# Fitting a minibinder to a bacterial thioesterase

The binder covers a surface near the N terminus of a bacterial thioesterase, made up of a helical stretch and a nearby pair of tryptophans. It is a 68-residue minibinder that meets this surface with two helices. None of these binders has been made or tested, and all structures and binding effects are predictions.

Target sequence: MRSLQLSSYNTYTFLKLPSAWWSGVRVTKIDDLQSEVSVRYRWVNQNPFGSIFWAVQGMAAELSTAVFLMSTIKKSKKSVSMLVLKNSAVFKKKAKGLVKFNCSQGHAAIIAVERAISSGEPVSVSLKSVGVDSSGETVSEFEFEWSLKNKQI

Starting binder: PSDEEELFELLQKVFDKLMELEENGGDEDEIKELYKALAEVNVLVAYYKAGDEEAIKEAMEVLKKVLQ

Computed backbone of the complex, before any changes:
């Protein structure tokens, strides 16, 4: 049986990020260090050239970074806002089949949230996500600069 | 529990069931029925967010039915 934790993230996606959910974005792994968000090439999420639309890749990549922030904020029981200030991407290969976006910066995300909670100033953290297809080849790389602010102070 | 909390819990059960079916090559008709229910629920949630308070209760009933 998969953890109730995964179904909670996918319920969140369905309710709060329905465009990502209906595009096929699913959280498939989350622990303190690593996340994995999958998306499969489908008619509904394609671009005209037979690849997963760049923005759909972006949704999966962003979510793979955001899950650490959201989880840590929830555990803290503090009101902390999250905002993407910048994102950038490099596209290396057409994204076909099943693509998995991984972020391994869970620790950095946790530290950034803890600093935002203890500080009266916004805290910035950059988190990377790498999309890999079933052949093991990188299809895209994303970076997100997140701003976190404790709204309780 | 609030209606929103109950809806969330029902959705978790549906997603657990869907994951099991999809991972294990489950019955395609059953998978289709779950997706149809989720599409209906998604519409009802949109009406609920727009002020139709009864829509969330309808969404919960749709989910309870497919979980039987």
């Amino acid at each position: 049986m998969r953890s109730l934790q995964l179904s909670s993230y996918n319920t969140y996606t369905f309710l709060k990020l329905p465009s990502a959910w209906w595009s096929g974005v699913r959280v498939t792994k989350i622990d303190d260090l690593q996340s994995e968000v999958s998306v499969r090439y489908r008619w509904v999420n394609q671009n005209p050239f037979g690849s997963i639309f760049w923005a759909v890749q972006g949704m999966a990549a962003e979510l793979s970074t955001a899950v650490f922030l959201m989880s840590t904020i929830k555990k803290s029981k503090k009101s902390v806002s999250m905002l993407v200030l910048k994102n950038s991407a490099v596209f290396k290969k057409k994204a076909k089949g099943l693509v998995k976006f991984n972020c391994s910066q869970g620790h950095a995300a946790i530290i950034a949230v803890e600093r935002a909670i203890s500080s009266g100033e916004p805290v910035s953290v950059s988190l990377k996500s790498v999309g890999v297809d079933s052949s093991g080849e990188t299809v895209s790389e994303f970076e997100f600069e997140w701003s976190l602010k404790n709204k309780q102070i | 529990p609030s209606d929103e909390e109950e809806l969330f819990e029902l959705l978790q059960k549906v997603f657990d069931k869907l994951m099991e079916l999809e991972e294990n090559g489950g019955d395609e008709d059953e998978i289709k029925e779950l997706y149809k229910a989720l599409a209906e629920v998604n519409v009802l949630v949109a009406y609920y967010k727009a002020g139709d308070e009864e829509a969330i209760k309808e969404a919960m009933e749709v989910l309870k039915k497919v979980l039987q």

Each variant is built on the baseline, the best design so far, and compared with it. Substitutions are always in the binder.

## The aromatic patch

Q: What does L to F at position 38 do?

A: The variant ranks far worse and is dropped. Binder L38, on the second helix, packs against target F14 and W21; with phenylalanine, no reliable binding pose emerges. A rigid ring may be too bulky between those aromatics.

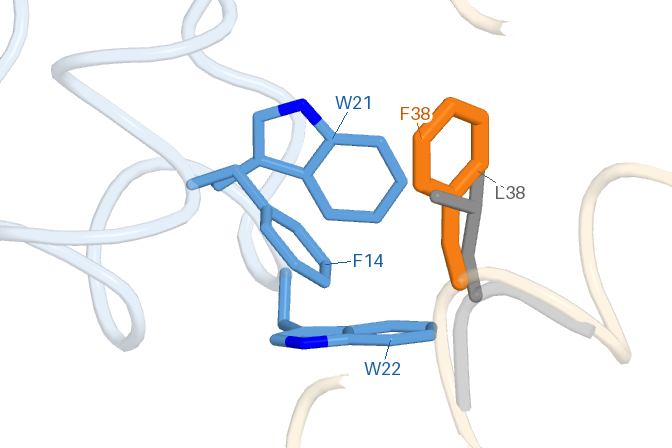
L to F at position 38, overlaid on the baseline pose near target F14, W21 and W22, with the old side chain gray, the new orange and target residues blue. These views use one predicted model apiece and draw its polar contacts as dashes; only those that persist from model to model count as bonds in the text.

## Along the binder's first helix

Q: How does M to E at position 19 fare?

A: Predicted affinity rises, making this the baseline. The methionine only grazes target L6 and the glutamate holds no steady contact, so the contacts leave the gain unexplained.

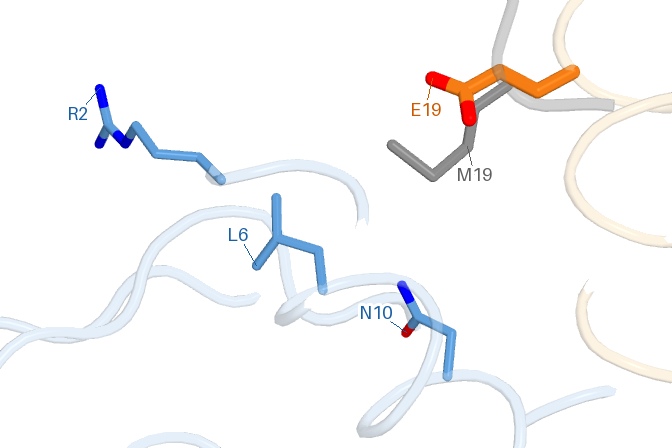
M to E at position 19, with target R2, L6 and N10.

Q: What about F to L at position 15?

A: It ranks better and is kept. Leucine retains the ring's contacts with target T11, F14 and W21. Binder F8 gains target L15 and binder L18 gains target W21, although binder V41 loses target F14. A smaller side chain may let its neighbours settle closer.

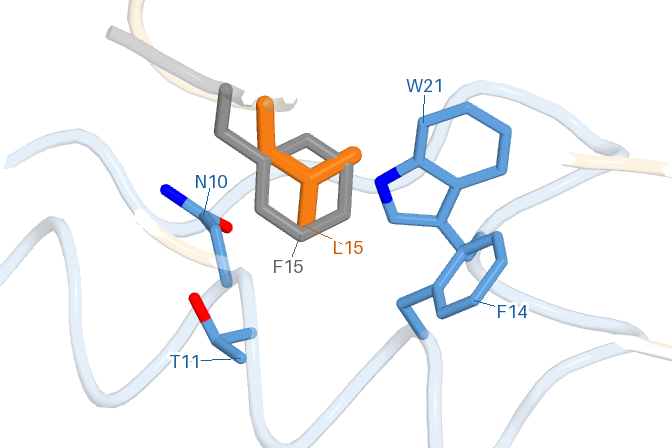
F to L at position 15, with target N10, T11, F14 and W21.

Q: Does E to N at position 20 matter?

A: The ranking is about the same, so the baseline stays. Neither side chain makes steady contact with the target.

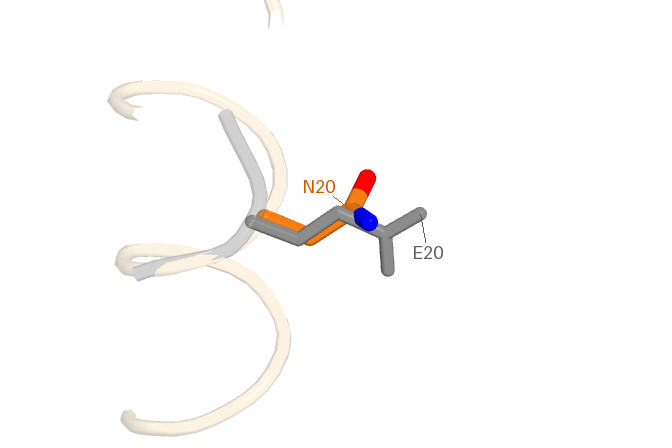
E to N at position 20, with no target residue close enough to draw.

Q: What follows from L to I at position 11, L to F at 18, E to K at 19 and L to R at 38?

A: Predicted affinity falls sharply, and the set is discarded. No dependable pose remains. In the baseline, the three leucines cover target T11, F14, L15, W21 and W22, and binder E19 now shows a salt bridge to target R2. Reversing that charge or burying an arginine could each hurt, but neither is isolated.

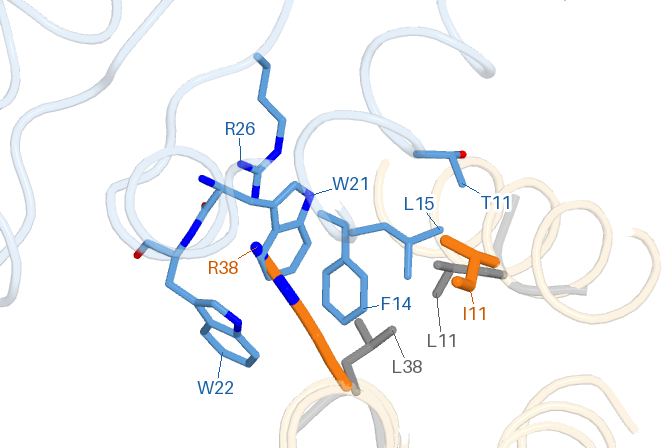
L to R at position 38 and L to I at 11, overlaid on the baseline pose near target T11, F14, L15 and W21.

Q: How about L to A at position 11 with L to I at 15?

A: This is expected to be a stronger binder, and both substitutions carry forward. Alanine keeps only target F14, giving up target T11 and L15, while isoleucine keeps target T11 and F14 but not W21. Binder F8 gains target Y12, binder V41 regains target F14, and binder Q12 hydrogen-bonds to target S7. Less bulk may seat the helix better.

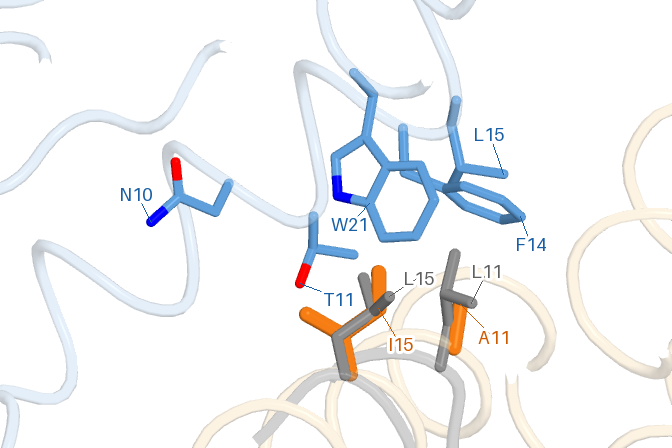
L to I at position 15 and L to A at 11, with target T11, F14, L15 and W21.

Q: What comes of Q to V at position 12, D to N at 16, E to D at 23 and Y to R at 47?

A: The variant ranks better and becomes the baseline. Valine trades hydrogen bonds to target S7 and S8 for packing on target S8 and T11. Asparagine keeps a hydrogen bond to target S7, adds one to the backbone of target R2 and packs on target L4. Position 23 keeps its salt bridge to target R2, and 47 still has no steady contact.

Binder E19 gains hydrogen bonds to target S7 and N10, and binder I15 reaches target W21, while binder A11 loses target F14 and binder L38 loses target W22. The richer polar network may help, though no single substitution can be credited.

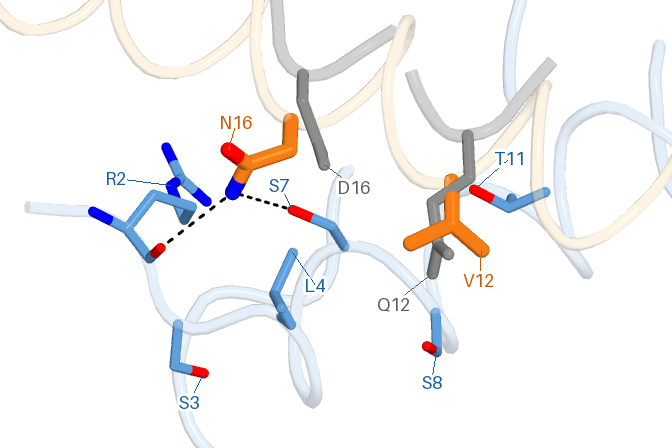
Q to V at position 12 and D to N at 16, with target R2, L4, S7, S8 and T11.

## The tryptophan pair and the adjoining helix

Q: What happens with Y to S at position 35 and A to D at 39?

A: Predicted affinity falls, so neither is kept. The tyrosine covers target W21 and W22, and the alanine touches target W22. Their polar replacements hold neither, and binder L18 loses target W21 too. The tryptophans probably need nonpolar cover.

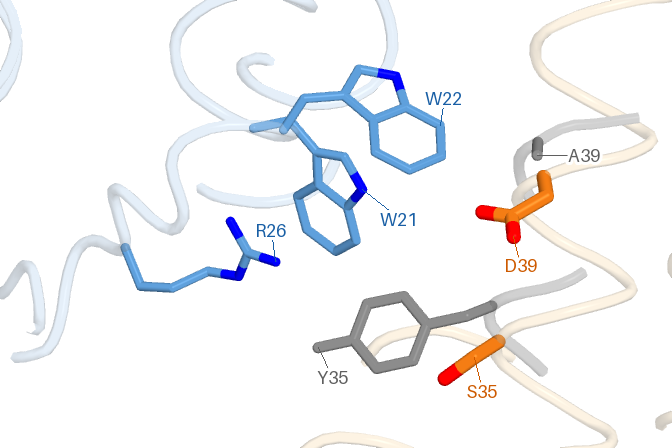
Y to S at position 35 and A to D at 39, with target W21, W22 and R26.

Q: And A to T at position 11, V to Q at 12, E to R at 19 and Y to F at 35?

A: Together they rank far worse and are set aside. Threonine packs on target T11 and F14, glutamine restores hydrogen bonds to target S7 and S8, and phenylalanine keeps both tryptophans. Arginine, however, forfeits the glutamate's links to target R2, S7 and N10, and binder N16 loses its contacts. Disruption of that network is a plausible cause.

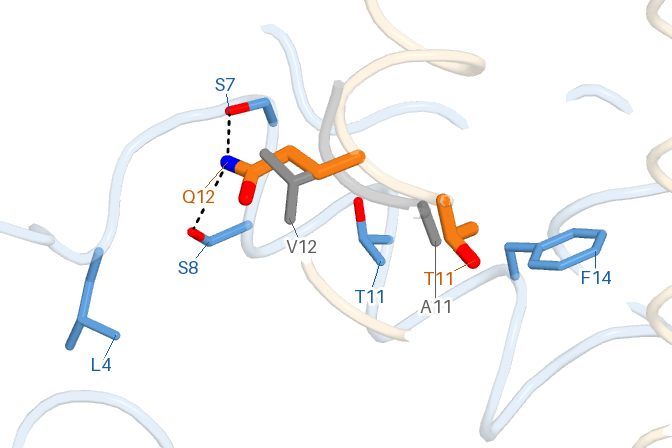
V to Q at position 12 and A to T at 11, with target S7, S8, T11 and F14.

Q: How do L to Q at position 38 and A to V at 39 fare?

A: A much weaker binder is expected, and the baseline stands. The original pair packs on target F14, W21 and W22, whereas the variant has no trustworthy pose. Glutamine may be too polar here, or valine too large.

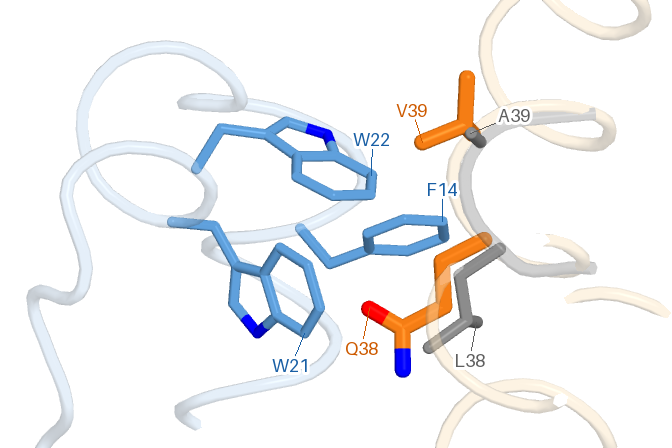
L to Q at position 38 and A to V at 39, overlaid on the baseline pose near target F14, W21 and W22.

Q: What is the effect of F to D at position 8, N to Q at 16, L to V at 18 and E to R at 20?

A: Predicted affinity drops steeply, and all are discarded. Aspartate hardly reaches the target, where the ring packs on S8, T11 and L15. Glutamine touches target S7 without the asparagine's hydrogen bonds, valine loses target W21, and position 20 stays marginal. Several losses probably add up.

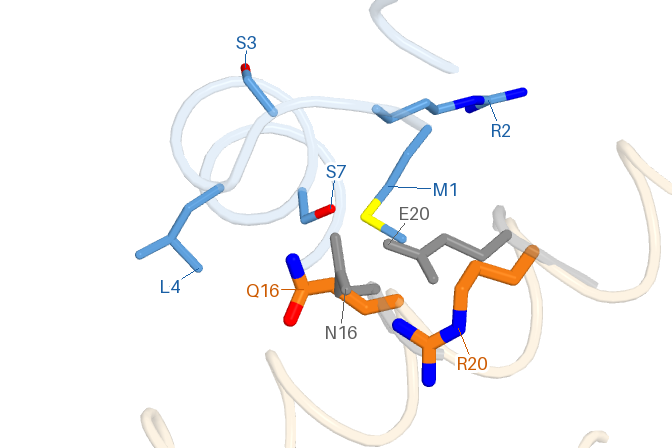
N to Q at position 16 and E to R at 20, with target M1, R2, L4 and S7.

Q: What about Y to L at position 35 with V to M at 41?

A: The pair ranks far worse and is not adopted. Leucine still touches target W21 and W22, and methionine adds target L15 to the valine's contact with target F14. These contacts do not explain the fall.

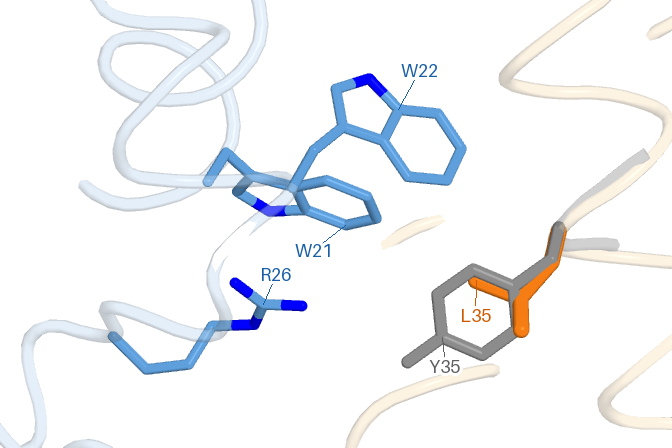
Y to L at position 35, with target W21, W22 and R26.

Q: What does N to L at position 42 do?

A: Predicted affinity falls, so asparagine stays. It packs on target F14 and hydrogen-bonds to target W22, while leucine only packs on the latter. Even this aromatic patch seems to favor a well-placed polar partner.

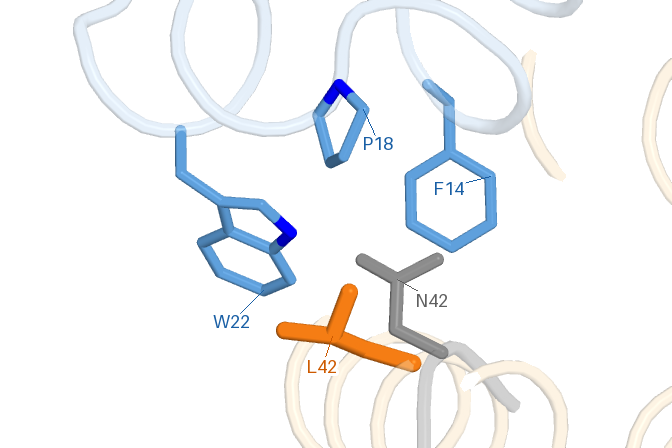
N to L at position 42, with target F14, P18 and W22.

## The target's N-terminal loop and helix

Q: How does V to I at position 12 compare?

A: It ranks about level, and valine remains. Both pack on target S8 and T11, though binder F8 loses target S8. The extra carbon appears to add little.

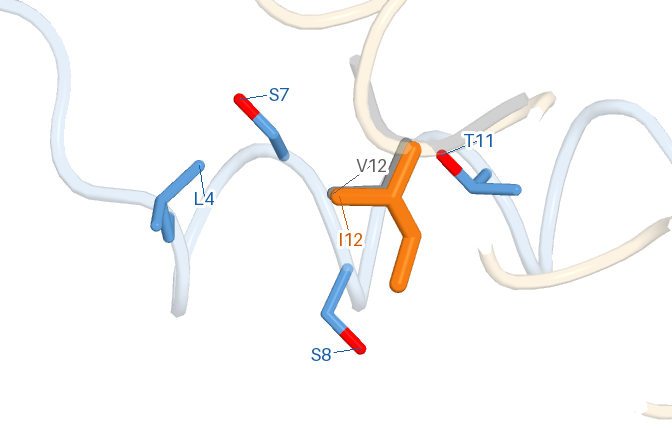
V to I at position 12, with target L4, S7, S8 and T11.

Q: And D to E at position 23?

A: Predicted affinity is essentially unchanged, as is the baseline. Either acid forms the salt bridge to target R2, suggesting that length matters little.

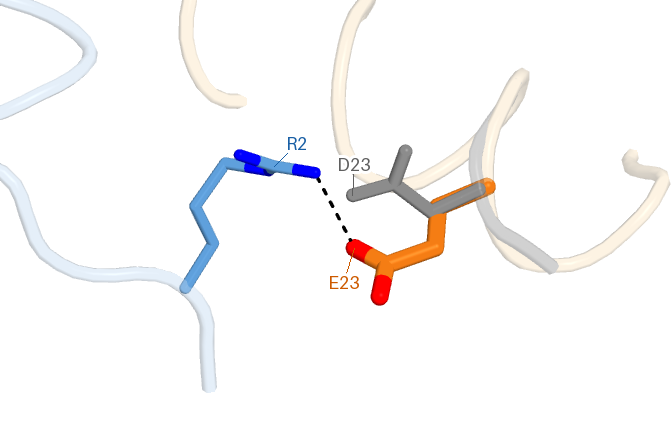
D to E at position 23, with target R2.

Q: What results from F to Y at position 8 and Y to W at 35?

A: The variant ranks far worse and is dropped. Tyrosine keeps target T11 and L15 and hydrogen-bonds to target S8. Tryptophan keeps target W21 and W22, but binder L18 loses target W21. The larger side chains may disturb the fit, though the contacts hardly explain so large a fall.

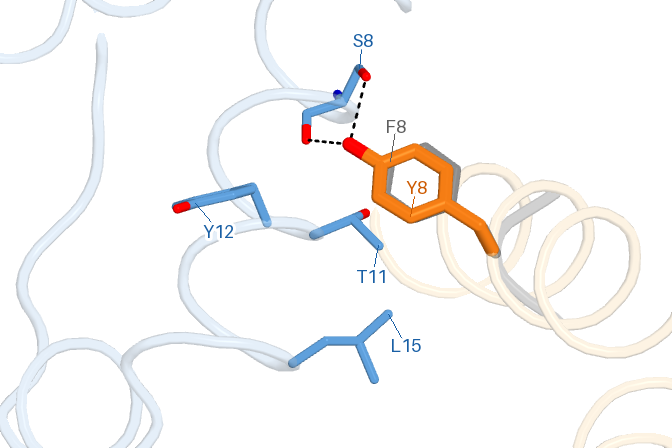
F to Y at position 8, with target S8, T11, Y12 and L15.

Q: What does E to N at position 20 do on this baseline?

A: The ranking again barely moves, and glutamate stays. It only brushes target M1 and R2, and the asparagine's new hydrogen bond to the backbone of target R2 brings no clear benefit.

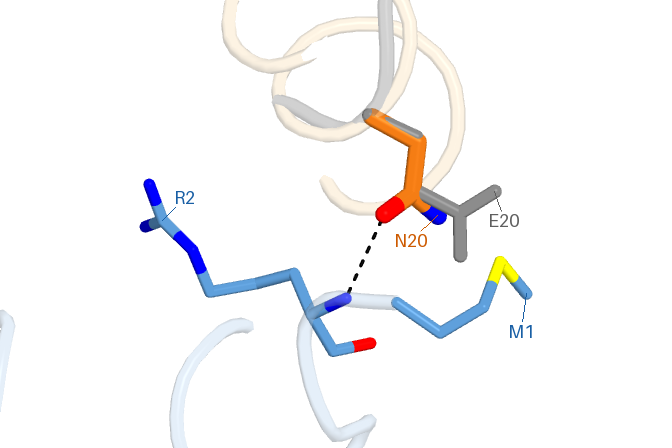
E to N at position 20, with target M1 and R2.

Q: How about A to L at position 11 with V to K at 12?

A: This is expected to be a weaker binder and is not kept. Leucine regains target T11, F14 and L15, and lysine lies on target S7 and S8, leaving target T11. Binder F8 loses target S8 and binder I15 loses target W21, so added bulk may shift the helix.

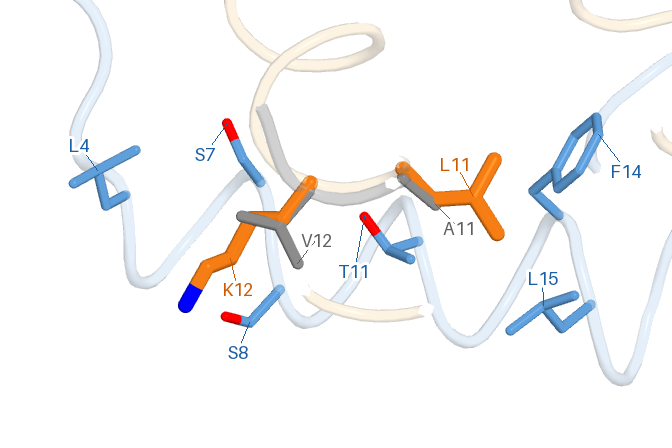
V to K at position 12 and A to L at 11, with target S7, S8, T11, F14 and L15.

## What this surface wants

The best design carries A11, V12, I15, N16, E19, D23 and R47. It ranks far better than the start, with a confidently predicted interface.

Final binder: PSDEEELFELAVKVINKLEELEDNGGDEDEIKELYKALAEVNVLVARYKAGDEEAIKEAMEVLKKVLQ

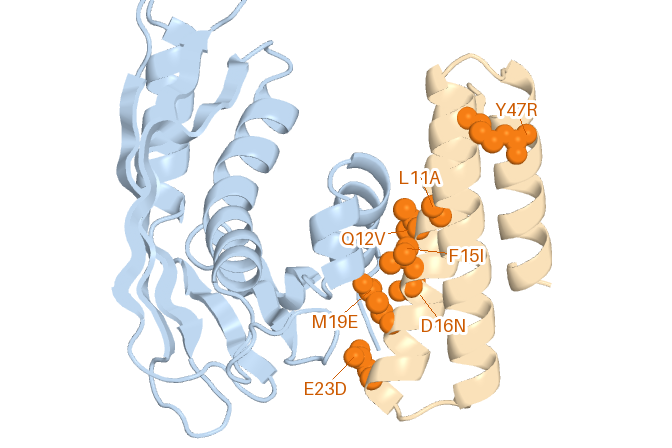
The final complex, with the target pale blue, the binder pale orange and side chains that differ from the start as orange spheres.

The predictions favor closely fitted nonpolar cover for target T11, F14, L15, W21 and W22. On the binder's first helix, that means F8, a small residue at 11, valine or isoleucine at 12, an aliphatic residue at 15, and L18. On the second, it means Y35, L38, A39 and V41, with N42 hydrogen-bonding to target W22. Several of these preferences rest only on combined substitutions.

Around target R2, S7 and N10, the predictions favor binder N16, E19 and either acid at 23, while position 20 accepts glutamate or asparagine.

They argue against replacing binder L38 or making 42 a leucine and, less directly, against positive charge at 19 or acids at 8 and 39. Extra contacts alone do not ensure higher predicted affinity.